Scientist: The target is a PBP domain-containing protein: MKTLLLMLALAASLGIARGQEVAFVVHPAVAESAVSAADIKNILLGTKTKWSSGPLRLVVQTDGAVHAKVIQQYAQRSPDQFDKYWKKQVFTGKGTMPAAAKNDAEVIAFVASTPGAFGYLAAASVTDKVKLLEVK

The starting nanobody, numbered sequentially along its chain, is: EVQLVESGGGVVQPGGSLRLSCVASRITVSDHAMAWYRQTPGNQRDWLATILSTGTTIYADSVKGRFTVSRDNAKNTVYLQMNSLRPEDTALYYCRDADRGYWGQGTLVTVSS

Predicted structure:
């Protein structure tokens, strides 16, 4: 019993220790193949709104570990602070609320069907339906 | 119907290497995102690596630097080269067509002294 519990705890620790690898994806027609961390921040905060080829259409996740990791790492905000930031931007006329996705599958669907779309999801969820961006 | 058949599993010492193969039928592996997963008893399947149709590869942090995914289009085969194997790499290893959601039957890898 104690030995089995220790092995289960170790397995759970290994799963947690892996973390959530994230990836950034765009609609296949977007010409850019790479973005910087600064670009990602500006996209998430609505100060970068264009690609070379046309408008940028941000989709954000509503919650979850991928959302929390991306917002903390690239926008230097908690998910709650990010939500309040956007509500303020919309209220003051400084931006339009981004599209929302409940999960990685909804991000894929939005990004694949929306020219200029940019989204984030787990690296495991990347398929050929979307274009992977390199983070430089 | 799509069939994915994994092979190359076996028993290996810690620090050893194995190469797994996934032979596909009814799809062309170079036209699909192909992935490797593994599963230990009582747990969900863990993603390890993906090779996109473009040839771009993506790895889980847990295997980055130790595992390499590749393919041989003439043989319609995807490979997983596993180096520096550890006891925690012991699992049933699956190939997946990530675009269509098909799974292979798996090949067992055991890392023990």
């Amino acid at each position: 019993m104690k030995t089995l519990l220790l092995m289960l705890a170790l397995a759970a620790s290994l799963g947690i220790a892996r973390g959530q690898e994230v990836a950034f994806v765009v609609h296949p027609a977007v010409a850019e193949s790479a973005v910087s961390a600064a670009d990602i921040k500006n996209i998430l905060l609505g100060t970068k709104t264009k690609w070379s080829s046309g408008p940028l259409r941000l989709v954000v996740q509503t919650d979850g570990a991928v959302h929390a990791k991306v917002i903390q790492q690239y926008a230097q905000r908690s998910p709650d602070q990010f939500d309040k930031y956007w509500k303020k931007q919309v209220f003051t006329g400084k931006g339009t609320m981004p599209a929302a996705a409940k999960n990685d599958a909804e991000v894929i669907a939005f990004v694949a069907s929306t020219p200029g779309a940019f989204g984030y999801l787990a690296a495991a969820s990347v398929t050929d339906k979307v274009k992977l961006l390199e983070v430089k | 119907e799509v069939q994915l058949v994994e092979s190359g599993g076996g028993v290996v010492q810690p620090g050893g290497s194995l190469r797994l193969s996934c032979v596909a039928s009814r799809i062309t592996v170079s036209d699909h995102a192909m992935a490797w997963y593994r599963q230990t008893p009582g747990n969900q399947r863990d993603w390890l690596a993906t090779i996109l149709s473009t040839g771009t590869t993506i790895y889980a942090d847990s295997v980055k630097g130790r595992f390499t995914v590749s393919r041989d289009n003439a043989k319609n085969t995807v490979y997983l080269q596993m180096n520096s194997l550890r006891p925690e790499d012991t699992a049933l290893y699956y190939c997946r067509d990530a675009d269509r959601g098909y799974w292979g039957q798996g090949t067992l890898v055991t890392v023990s002294s």

What each sequence change does is inferred from computed structures and assessments of their interfaces, with nothing measured.

What happens in the first round, with D31Y and I58Y?

Colleague: The pair is predicted to bind far worse. Originally, CDR1's Asp31 grazes target Asp128, while CDR2's Ile58 rests against target Val126 and Leu132. The variant cannot be placed reliably. Tyrosine may crowd that hydrophobic patch, but either substitution could be responsible, and the start remains the working design.

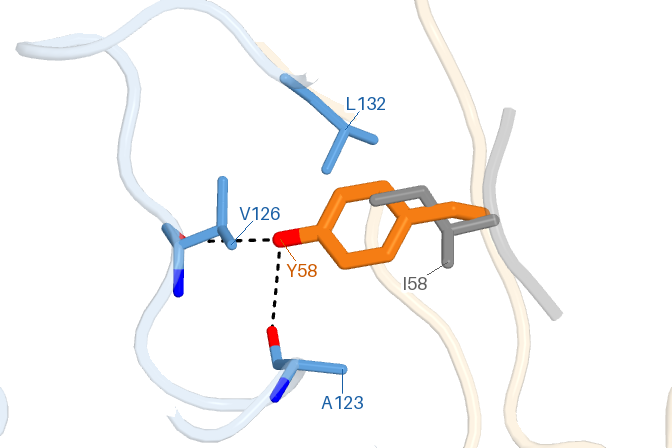
I58Y beside target Ala123, Val126 and Leu132, with the old side chain gray, the new one orange and target residues blue. Here and below, any dashes link polar atoms that lie close in one sampled model; a bond that most other predictions lack is treated as absent in the text.

Scientist: What about D99N?

Colleague: It is predicted to be very harmful. Asp99 in CDR3 lies against target Asp128 and hydrogen-bonds to its backbone, despite their like charges. Asparagine removes that repulsion, yet leaves no dependable binding orientation. The carboxylate may be the better partner for that backbone.

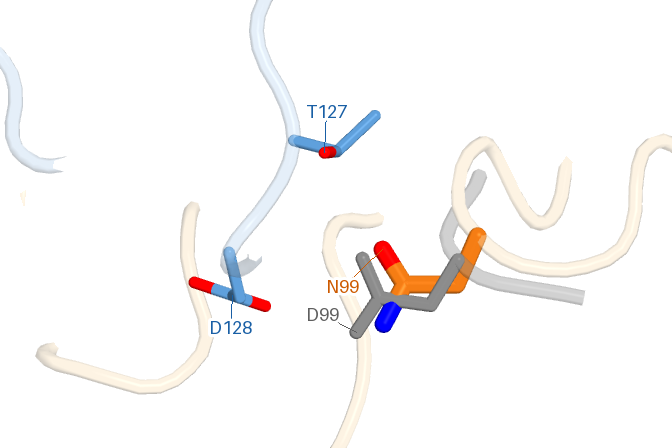
D99N beside target Thr127 and Asp128.

Scientist: And L52Y with D99L?

Colleague: Predicted binding is much worse, and the nanobody's placement becomes uncertain. Leu52 in CDR2 sits against target Val126 and Thr127, where tyrosine may be too bulky, and a leucine side chain at 99 cannot hydrogen-bond.

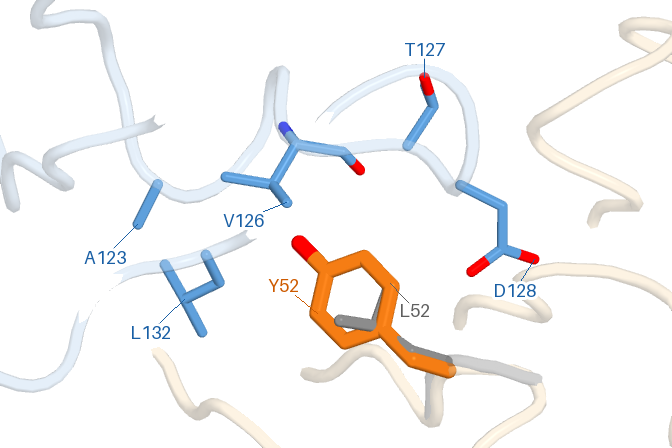
L52Y, overlaid on the earlier pose, near target Val126, Thr127 and Leu132.

Scientist: What does D31R do?

Colleague: It is predicted to bind better and becomes the working design. Arginine, like aspartate, only brushes target Asp128, though the nanobody shifts. Reversing the charge near an acidic residue plausibly helps, but no salt bridge appears.

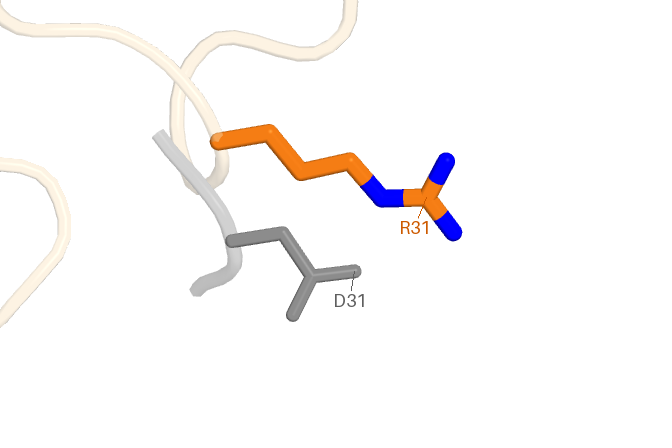
D31R, with no target residue close enough to draw.

Scientist: How about A33E and T56F?

Colleague: Together they are predicted to be very harmful, leaving no trustworthy placement. CDR1's Ala33 lies against target Thr127 and bonds through its backbone to Asp128, so glutamate could bring unwelcome bulk and negative charge. CDR2's Thr56 only skims target Leu132, and phenylalanine's share is unknown.

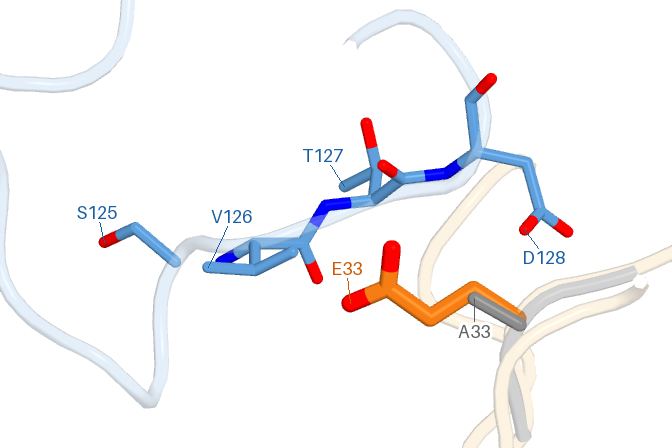
A33E, overlaid on the earlier pose, near target Val126, Thr127 and Asp128.

Scientist: And A33N with D99S?

Colleague: That variant is predicted to bind worse. Asn33 loses the backbone hydrogen bond and hardly reaches target Thr127 and Asp128, while Ser99 makes no lasting contact. The nanobody shifts, and its Ser53 also loses a backbone bond to Asp128, suggesting that these bonds depend on one another.

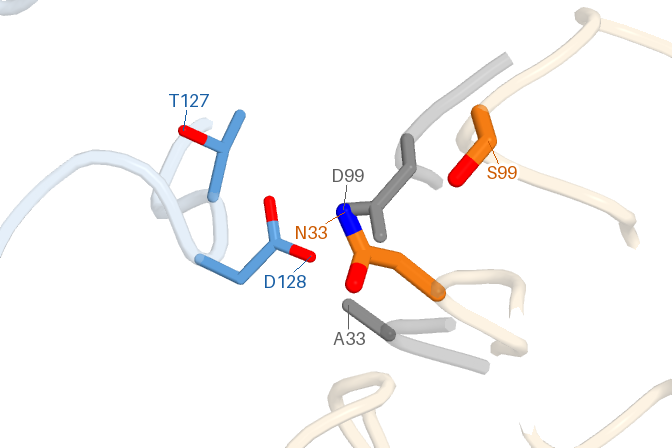
A33N and D99S beside target Thr127 and Asp128.

Scientist: What comes of S53R and D99Y?

Colleague: They are predicted to be harmful. Ser53 in CDR2 bonds to target Asp128 through both backbone and side chain. Arginine keeps the backbone bond but otherwise just leans on Asp128, and Tyr99 has no stable contact. The binder moves and its Leu52 meets Asp128, apparently too little compensation for the lost bonds.

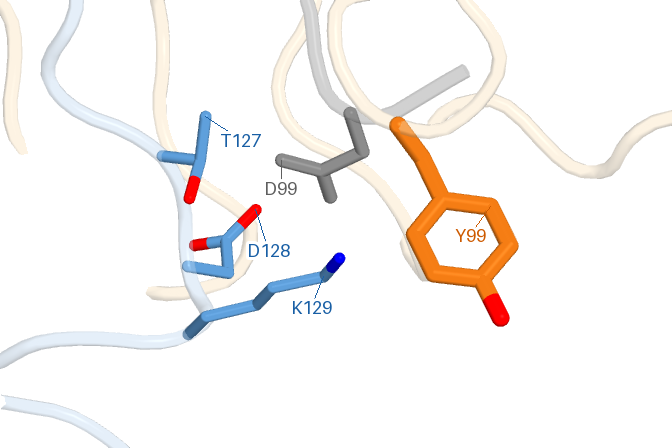
D99Y near target Thr127, Asp128 and Lys129.

Scientist: What about H32D with D99L?

Colleague: Binding is predicted to be far worse, with no reliable arrangement of the complex. CDR1's His32 lightly touches target Asp128, which could repel an aspartate, and leucine again removes the hydrogen-bonding group at binder position 99.

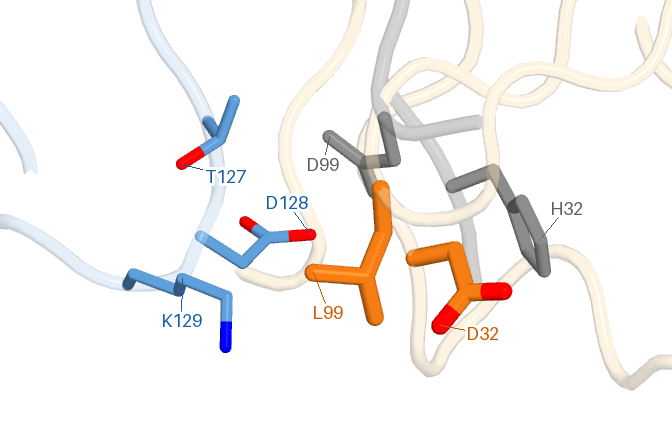
H32D and D99L near target Thr127, Asp128 and Lys129.

Scientist: And H32K?

Colleague: It is predicted to bind worse. Lysine still only grazes target Asp128, and binder Asp99 loses its close packing with that residue. A positive charge near this loop evidently isn't enough, perhaps because this one disturbs a neighboring contact.

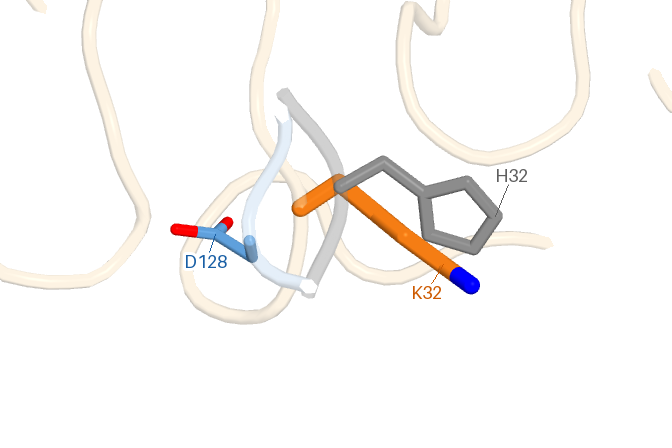
H32K beside target Asp128.

Scientist: How do T28P and T54S fare?

Colleague: They are predicted to be helpful, and both join Arg31 in the working design. Neither position 28 in CDR1 nor 54 in CDR2 consistently touches the target, before or after, so contacts don't explain the gain. Proline might stiffen its loop, but neither substitution is isolated.

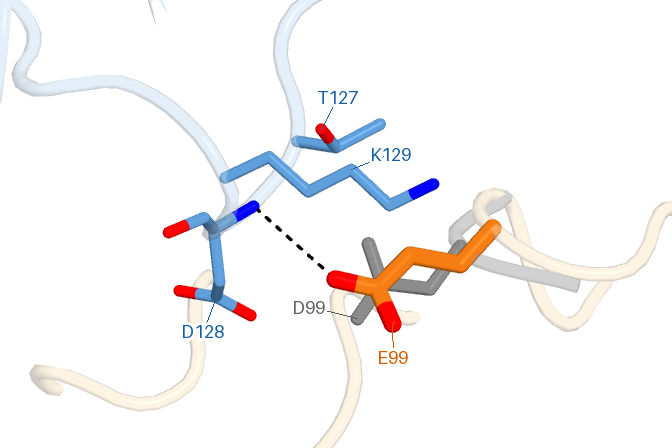
T28P, with no target residue near enough to draw.

Scientist: What about A98T with D99N?

Colleague: This round is predicted to be harmful. In CDR3, Thr98 settles against target Thr127, which alanine scarcely reaches. Asn99 hydrogen-bonds to target Asp128, but lacks aspartate's packing and its bond to that residue's backbone. The exact bond seems to matter.

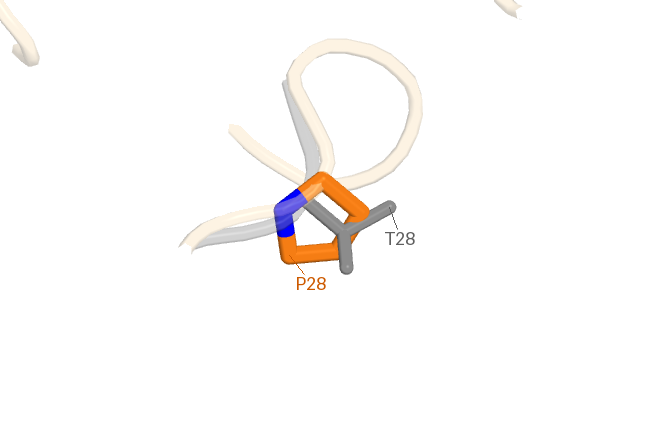
Correction aside



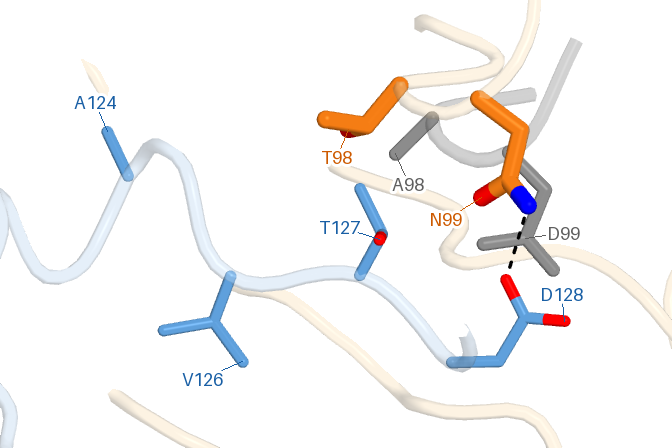
A98T and D99N near target Val126, Thr127 and Asp128.

Scientist: And T56R with I58L?

Colleague: The pair is predicted to bind better, and both enter the working design. Where threonine only skims target Leu132, Arg56 lies against it and hydrogen-bonds to its backbone, as suits a long side chain with a donor tip. Leu58 keeps the hydrophobic contacts with target Val126 and Leu132. The new bond is a plausible explanation, though either substitution may contribute.

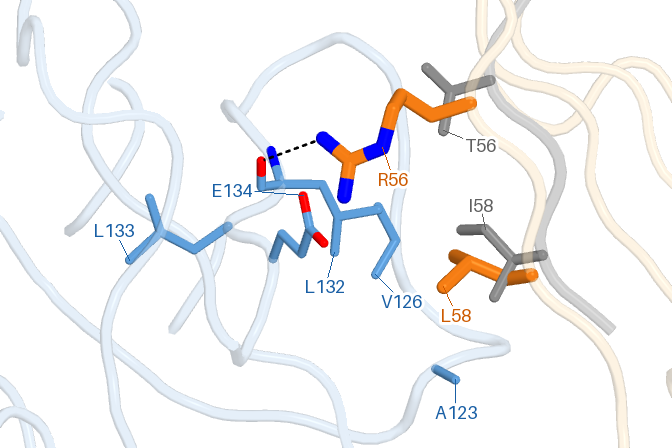
T56R and I58L near target Val126, Leu132 and Glu134.

Scientist: What do P28I and H32N do?

Colleague: They are predicted to be harmless, with binding about the same, so the working design stands. Binder position 28 still has no lasting contact, and Asn32 brushes target Asp128 much as histidine does.

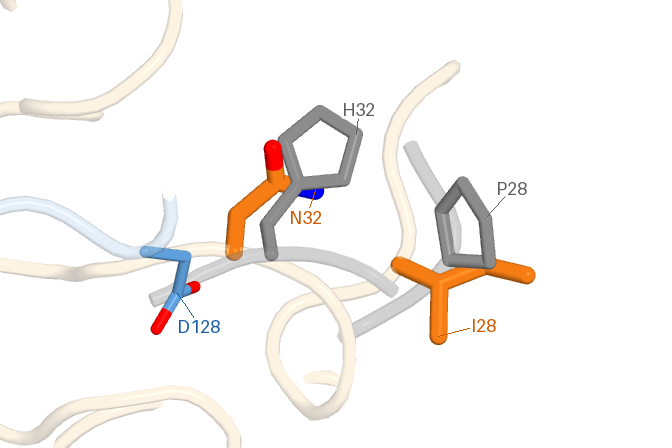
P28I and H32N with target Asp128.

Scientist: How about A33M and L52S?

Colleague: They are predicted to be very harmful, and the complex cannot be modelled with confidence. Binder Leu52 now spans target Val126, Thr127 and Leu132, a surface serine is probably too small and polar to cover. Methionine may also obstruct the backbone bond from binder position 33 to target Asp128.

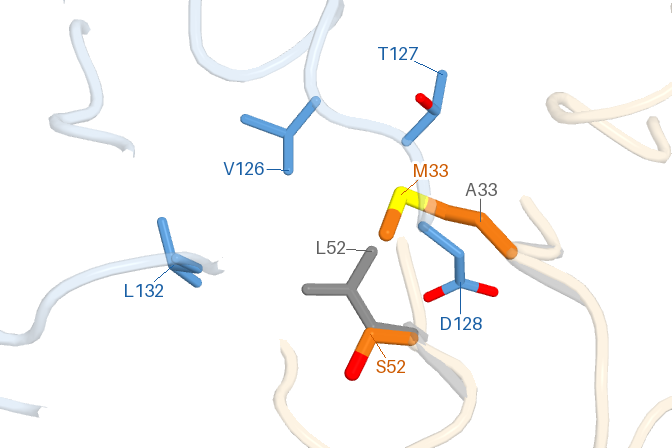
A33M and L52S, overlaid on the earlier pose, near target Val126, Thr127, Asp128 and Leu132.

Scientist: And L52F with S53T?

Colleague: Predicted binding is far worse. Thr53 keeps both hydrogen bonds to target Asp128 and presses against it. Phe52 trades target Thr127 for Asp128, and binder Leu58 slips from target Val126 to Ala123. Added bulk may distort the fit, though the contacts hardly explain so large a loss.

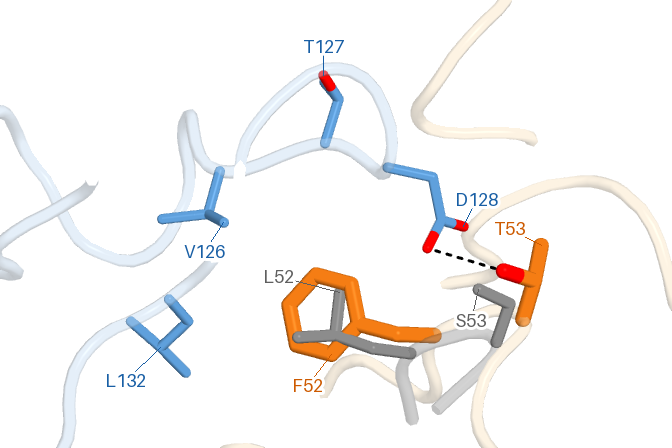
L52F and S53T beside target Val126, Thr127, Asp128 and Leu132.

Scientist: What about L52V and A98P?

Colleague: They are predicted to bind worse. The shorter Val52 retains only target Leu132, and Pro98 merely grazes target Val126 and Thr127. Binder Arg56 stops packing against Leu132 and gains a bond to the backbone of target Ser33, while framework Arg38 nears the like-charged target Arg18. Thinner hydrophobic coverage is a likely cost.

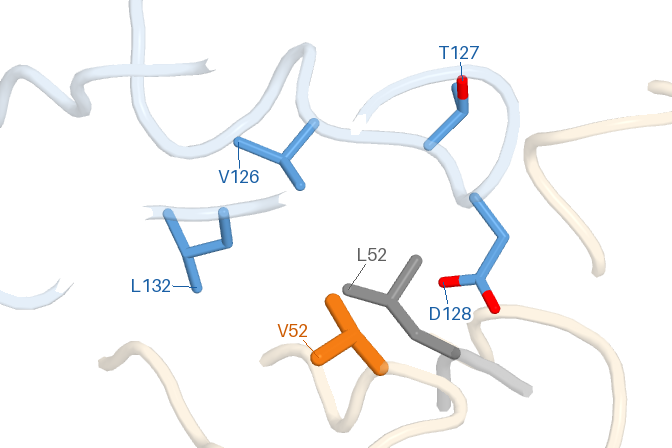
L52V beside target Val126, Thr127, Asp128 and Leu132.

Scientist: Which design comes out best overall?

Colleague: The one carrying T28P, D31R, T54S, T56R and I58L has a confidently modelled interface and is predicted to bind far better than the start: EVQLVESGGGVVQPGGSLRLSCVASRIPVSRHAMAWYRQTPGNQRDWLATILSSGRTLYADSVKGRFTVSRDNAKNTVYLQMNSLRPEDTALYYCRDADRGYWGQGTLVTVSS

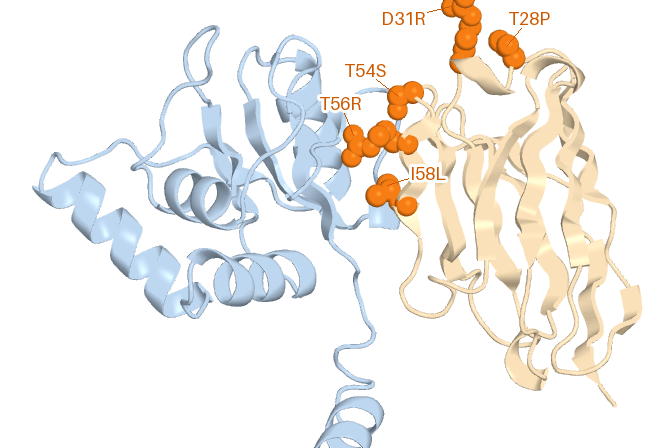
The final complex, with the target pale blue, the binder pale orange and substituted side chains as orange spheres.

Scientist: So what does this target want from a binder?

Colleague: The predictions favor hydrogen bonds converging on target Asp128 from all three CDRs, through the backbone of a small Ala33, the backbone and hydroxyl of Ser53, and Asp99. They also favor medium-sized aliphatic side chains, Leu52 and Leu58, over target Val126 and Leu132, with a long donor, Arg56, reaching Leu132's backbone. In the framework, Trp47 covers target Ala123 and Ala124, and Asp61 bonds to target Glu21, though neither is varied. At peripheral binder position 31, arginine is preferred to aspartate.

They argue against lysine at binder position 32 and against replacing Asp99, however awkward its charge looks. Enlarging Ala33 or giving position 52 an aromatic or smaller side chain also appears unfavorable, although that evidence comes only from paired substitutions.